# Editing a minibinder against a DUF192 domain-containing protein

A surface that mixes exposed hydrophobic side chains with charges of both signs asks a binder to cover the former without mismatching the latter. This site, on a DUF192 domain-containing protein from Hyphomicrobiales, posed that problem across a short helix and neighboring arginine-rich loops. All structures and binding outcomes here came from computation, not experiment.

Target sequence: MPPTGGIAAGTDTLVLETASGEHRYDVEVATTDSERALGLMFRRSLPESAGMLFIYDPPQRVGMWMRNTFIPLDMVFISGDGRVHRIQPNTEPFSTDLITSGGEVGGVLELNAGQAEKIGLKRGDRVIYPGFGDRAAP

Starting 72-residue minibinder: DEESDEEELREIIEKMKLEIERAIEEDGLSPDELRELLKDMKATIYEMFEGKLSEEKIRRIMLEELRFFGFQ

Binder helix 1 ran past target Ser34, Glu35, Leu38, Arg43 and Arg44, while helix 2 met target Ala37, Phe42, Arg67 and Asn68. Each step edited the binder and was compared with the baseline, the best design up to that point.

## Step 1: Ile12→Lys and Glu47→Trp

With Ile12→Lys and Glu47→Trp, computed binding went down. Ile12 in helix 1 had packed against target Ser34 and Leu38, and Glu47 in helix 2 had formed a salt bridge with target Arg67. The variant could not be placed reliably. Either a charge at a hydrophobic contact or the loss of the ion pair could have been responsible.

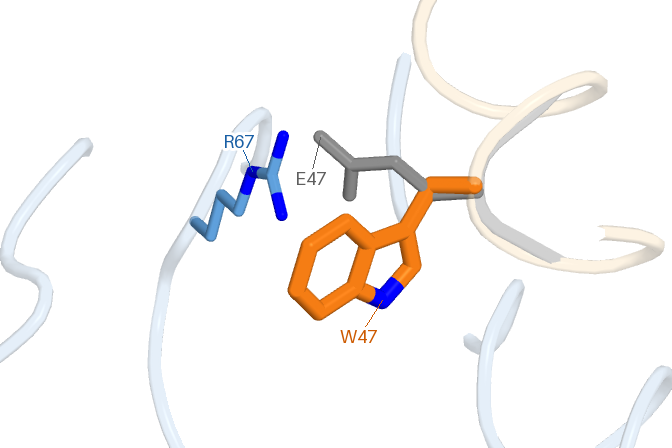
Glu47→Trp near target Arg67, overlaid on the baseline pose, with the old side chain gray, the new one orange and target residues blue. Only one of the repeated predictions is pictured each time, with dashes for its possible hydrogen bonds; the discussion ignores those that don't recur across predictions.

## Step 2: Ala23→Ile

Ala23→Ile underperformed in silico. The helix 1 alanine had only grazed target Arg44, and the variant's binding mode was uncertain. A larger, branched side chain may not have fitted there.

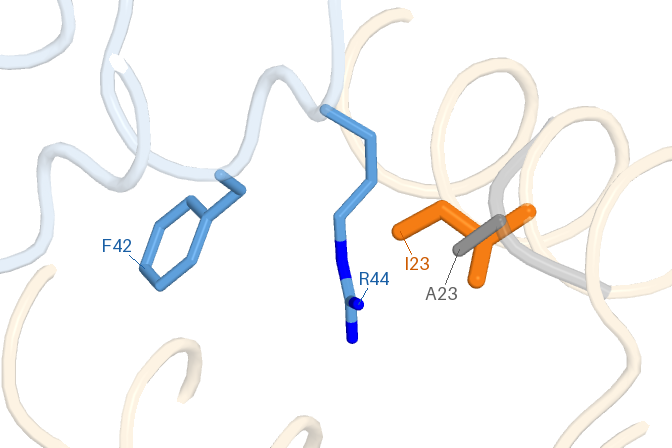
Ala23→Ile with target Phe42 and Arg44.

## Step 3: Glu47→Lys

Glu47→Lys was predicted to bind worse, and it yielded no dependable model of the complex. The edit put a positive charge where the salt-bridge partner of target Arg67 had been, presumably turning attraction into repulsion.

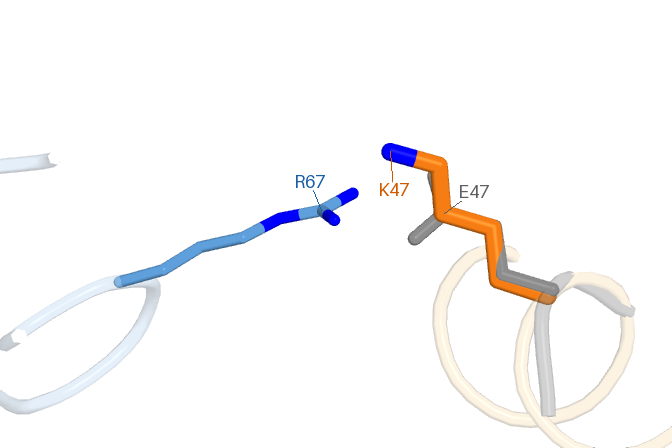
Glu47→Lys near target Arg67, overlaid on the baseline pose.

## Step 4: Glu33→Ser and Glu47→Asp

Glu33→Ser and Glu47→Asp, both in helix 2, left computed binding about level. Ser33 gave up a marginal contact with target Arg44, and binder Leu29 stopped packing against that arginine. Asp47 preserved the salt bridge to target Arg67, suggesting that negative charge mattered more than side-chain length. The baseline stayed.

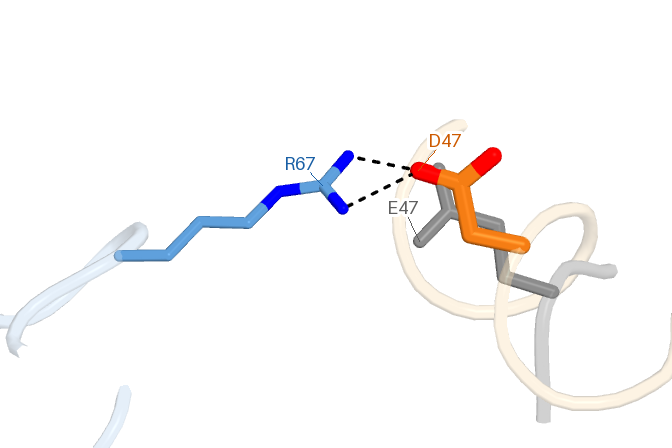
Glu47→Asp with target Arg67.

## Step 5: Met48→Tyr

Met48→Tyr was computed to be unfavorable. The flexible helix 2 methionine had rested against target Ser34 and Ala37, whereas the tyrosine variant had no well-defined position on the target. A rigid ring was perhaps too bulky so close to the target helix.

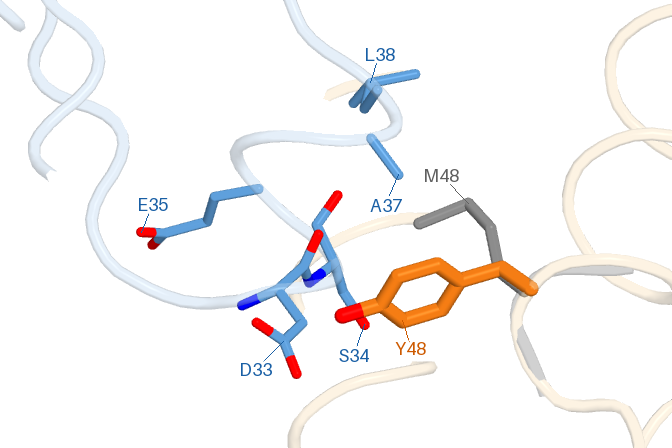
Met48→Tyr, overlaid on the baseline pose, with target Asp33, Ser34, Glu35, Ala37 and Leu38.

## Step 6: Glu11→Lys

Glu11→Lys outperformed the baseline in silico and was carried forward. Glu11 in helix 1 had sat near the like charge of target Glu35. Lysine packed against that residue and formed a salt bridge, so relief of repulsion was a likely cause. Binder Glu8 also traded its hydrogen bonds to target Ser34 for one to Thr32 and drew near Glu35, while binder Leu29 lost its packing on target Arg44.

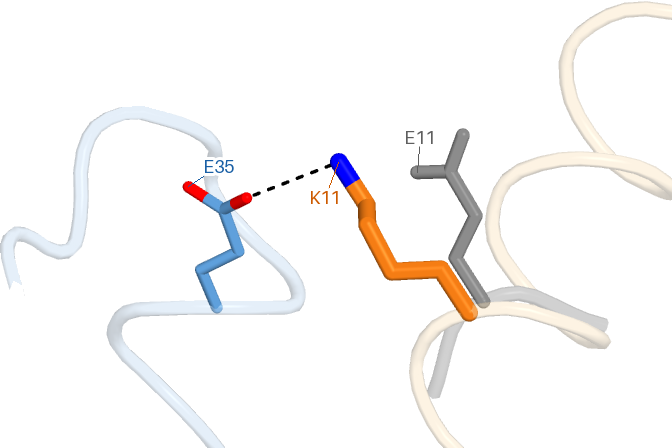
Glu11→Lys with target Glu35.

## Step 7: Asp40→Phe and Phe49→Leu

Computed binding fell sharply with Asp40→Phe and Phe49→Leu, and the complex could not be modelled with confidence. Both helix 2 residues had made only light contacts, Asp40 with target Phe42 and Asn68, and Phe49 with target Ser34. Crowding at position 40 or disturbed packing within the binder was possible, but the edits were not separated.

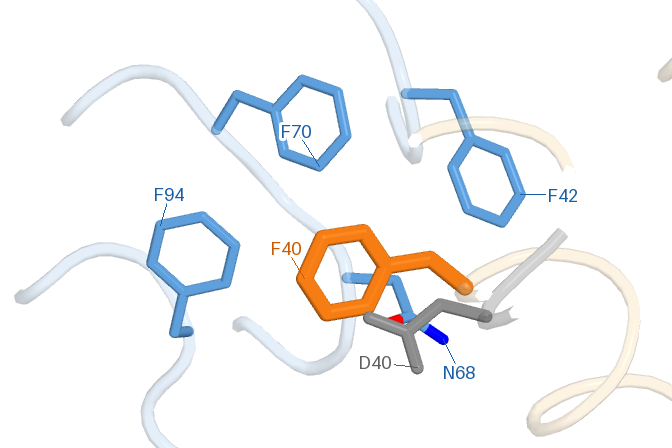
Asp40→Phe with target Phe42, Asn68, Phe70 and Phe94.

## Step 8: Leu37→Ile

Leu37→Ile was inferior by the score. The helix 2 leucine had packed against target Phe42 and Phe70, but isoleucine merely brushed Phe42 and Arg44. Binder Met16 and Met48 gained contact with target Leu38, and Met48 left target Ser34. Branching nearer the backbone apparently suited the aromatic patch less well.

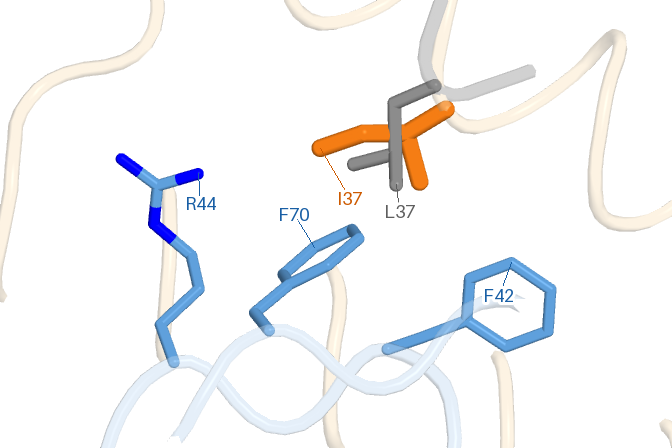
Leu37→Ile with target Phe42, Arg44 and Phe70.

## Step 9: Leu37→Gln and Asp40→Val

Leu37→Gln with Asp40→Val was predicted to bind about as well as the baseline and was not kept. Gln37 exchanged aromatic packing for a hydrogen bond to target Arg44, while Val40 packed against target Phe42, perhaps in compensation. Binder Met16 shifted from target Phe42 to Leu38, and binder Asp27 lost its salt bridge to target Arg44.

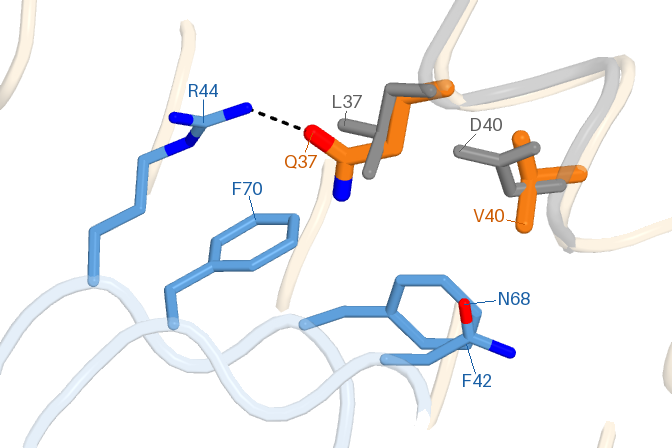
Leu37→Gln and Asp40→Val with target Phe42, Arg44, Asn68 and Phe70.

## Step 10: Glu19→Ile

Glu19→Ile sent computed binding up by a large margin and became the baseline. The helix 1 glutamate had packed against target Arg43 and formed a salt bridge with it. Isoleucine kept the packing and also reached target Phe42. Covering this nonpolar surface was probably worth more than the ion pair, which must compete with water. Binder Met16 moved from target Phe42 to Leu38, and binder Glu8 regained a hydrogen bond to target Ser34.

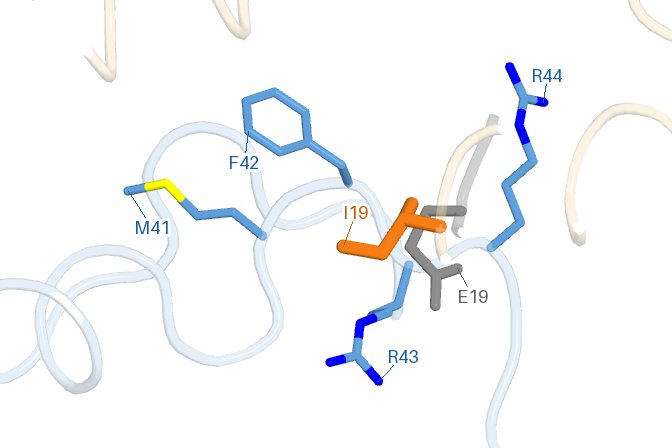
Glu19→Ile with target Met41, Phe42, Arg43 and Arg44.

## Step 11: Glu14→Arg

Glu14→Arg was essentially neutral by the score and was not adopted. Neither side chain at this helix 1 position held a lasting contact with the target, which probably explains why reversing the charge mattered so little.

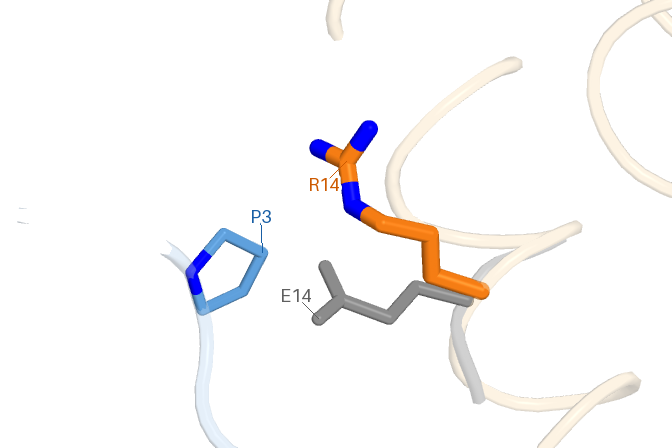
Glu14→Arg with target Pro3.

## Step 12: Ile19→Ala and Met41→Ile

Ile19→Ala and Met41→Ile underperformed badly in silico, leaving no trustworthy pose. Ile19 had covered target Phe42 and Arg43, and Met41 in helix 2 had also packed against Phe42. Shrinking one and branching the other plausibly undid the fit around that ring, though the share of each was unknown.

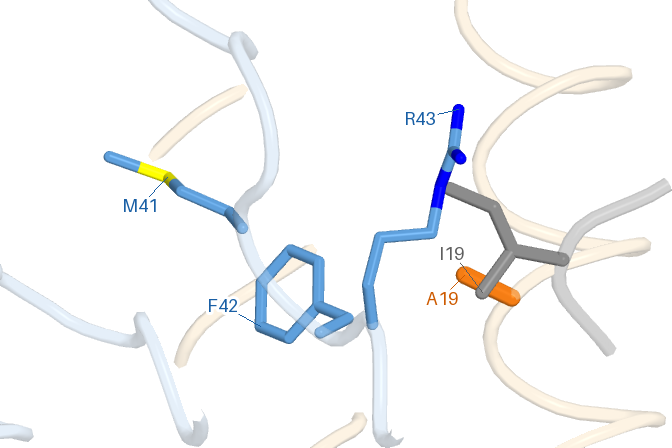
Ile19→Ala with target Met41, Phe42 and Arg43.

## Step 13: Leu29→Gln and Leu37→Gln

The Leu29→Gln and Leu37→Gln variant was predicted to bind worse. Residue 29, in the loop between the binder helices, still packed against target Arg44, and residue 37 against target Phe42. Both glutamines added hydrogen bonds to Arg44. The contacts therefore did not explain the decline, although partly burying two polar groups may have carried a cost.

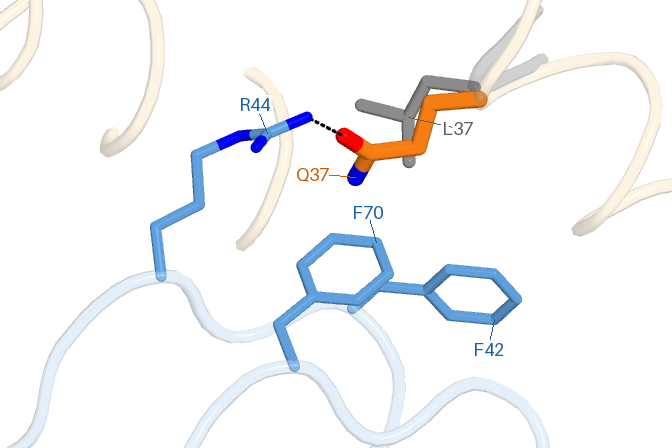
Leu37→Gln with target Phe42, Arg44 and Phe70.

## Step 14: Glu26→Val and Leu29→Ile

Glu26→Val with Leu29→Ile was superior by the score, and both edits entered the baseline. Glu26 in helix 1 had lightly touched target Ser45, whereas valine made no persistent contact. Ile29 packed against target Arg44 as leucine had. No new contact accounted for the gain, and neither edit could be credited alone.

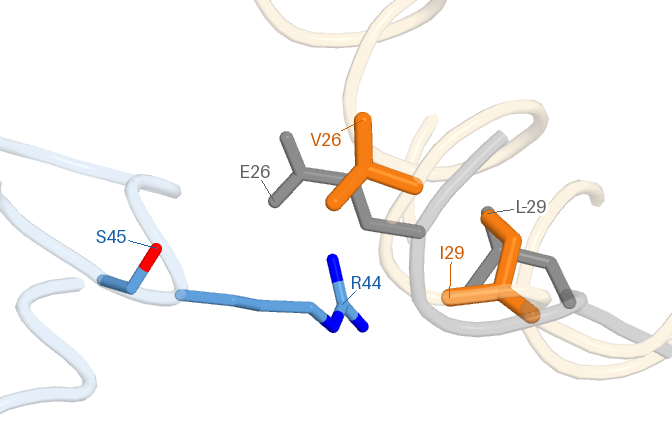
Leu29→Ile and Glu26→Val with target Arg44 and Ser45.

## Step 15: Ile12→Lys and Asp27→Asn

Ile12→Lys and Asp27→Asn were computed to be strongly unfavorable, and the binder's placement became uncertain. Ile12 had packed against target Ser34, Glu35 and Leu38, and Asp27 in helix 1 against target Arg44. Both variants containing Lys12 had now lost ground, hinting at a need for a nonpolar residue, but removing the negative charge beside Arg44 could also have contributed.

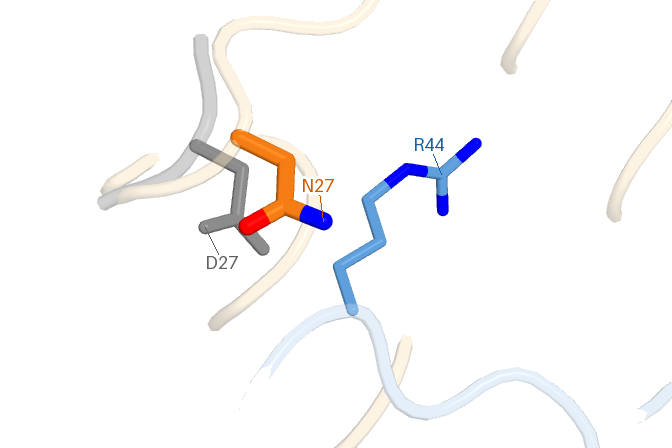
Asp27→Asn near target Arg44, overlaid on the baseline pose.

## Step 16: Lys11→Asn

After Lys11→Asn, computed binding was little changed, and the baseline kept lysine. A hydrogen bond replaced the salt bridge to target Glu35. This suggested that the gain in step 6 owed more to removing glutamate than to adding a positive charge.

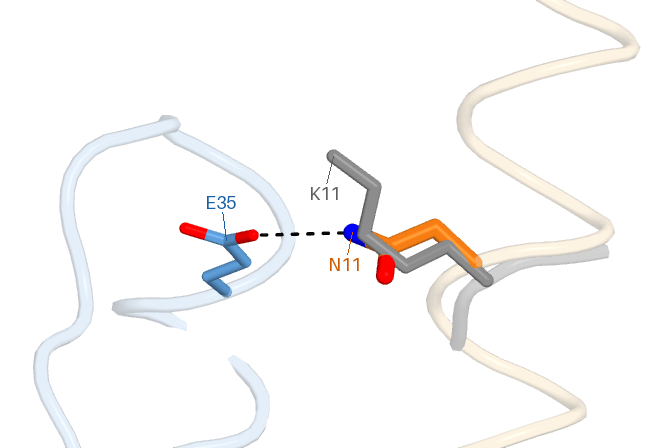
Lys11→Asn with target Glu35.

## Step 17: Arg22→Ser

Arg22→Ser matched the baseline fairly closely in silico and was not retained. The helix 1 arginine had skimmed target Ser45. Serine instead packed against target Ile7, and binder Thr44 gained contact with target Phe42. These changes appeared to carry little net weight.

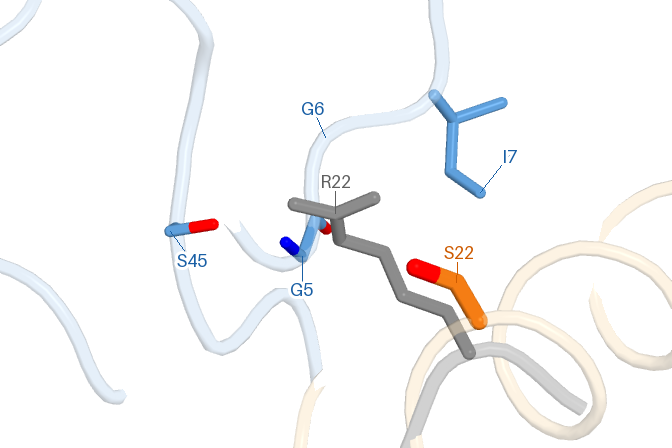
Arg22→Ser with target Gly5, Gly6, Ile7 and Ser45.

## Step 18: Glu21→Asn and Ala23→Lys

Glu21→Asn with Ala23→Lys, both in helix 1, was predicted to bind far worse. Position 21 had no stable target contact before or after. Lys23 brought a positive charge close to target Arg44, and binder Ile29 lost its packing there. Repulsion was plausible, as was crowding given step 2, although the lysine was not tested alone.

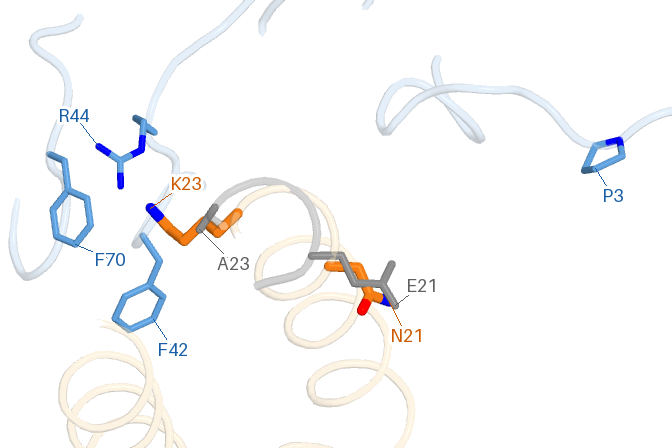
Ala23→Lys and Glu21→Asn with target Pro3, Phe42, Arg44 and Phe70.

## Step 19: Glu2→Leu and Ile45→Val

Glu2→Leu and Ile45→Val made no clear difference to computed binding, so the baseline stood. Neither position, in helices 1 and 2 respectively, engaged the target consistently before or after editing.

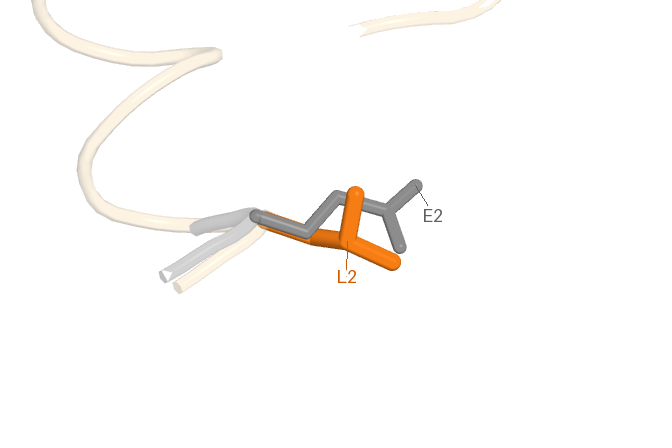
Glu2→Leu, with no target residue near enough to be drawn.

## The resulting design

The best design was that of step 14, carrying Glu11→Lys, Glu19→Ile, Glu26→Val and Leu29→Ile. It was predicted to bind far better than the starting design, with a confidently modelled interface.

Final sequence: DEESDEEELRKIIEKMKLIIERAIEVDGISPDELRELLKDMKATIYEMFEGKLSEEKIRRIMLEELRFFGFQ

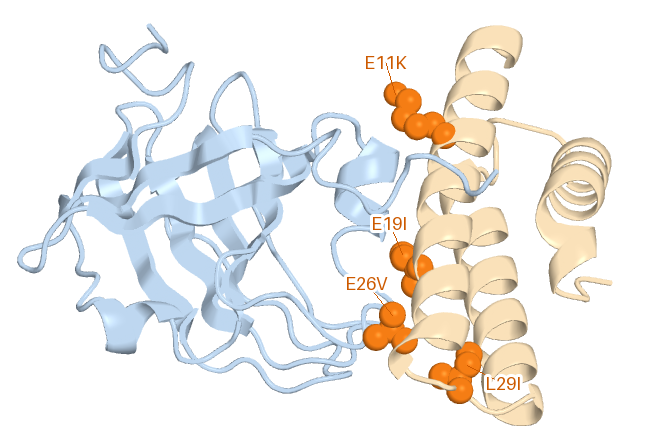
The final complex, with the target pale blue, the binder pale orange and side chains that differ from the start as orange spheres.

## What this target wants from a binder

The predictions favored nonpolar cover over two patches. Binder Ile19, Leu37 and Met41 surrounded target Phe42, with Ile19 giving the clearest single-edit gain. Binder Ile12, Met16 and Met48 gathered around target Leu38.

Around these patches, the predictions favored an acidic residue at binder position 47 facing target Arg67, and lysine or asparagine at position 11 facing target Glu35. Binder Asp27 and Ile29 lay against target Arg44, and a small alanine was preferred at position 23. Binder Glu8 and Thr44 supplied hydrogen bonds but were never edited.

The computed results argued against like charges opposite target Glu35, Arg67 and probably Arg44, and against isoleucine at binder position 37, tyrosine at 48 and, less certainly, lysine at 12. Added hydrogen bonds did not ensure better predicted binding, and a salt bridge was worth trading where a hydrophobic side chain could reach target Phe42.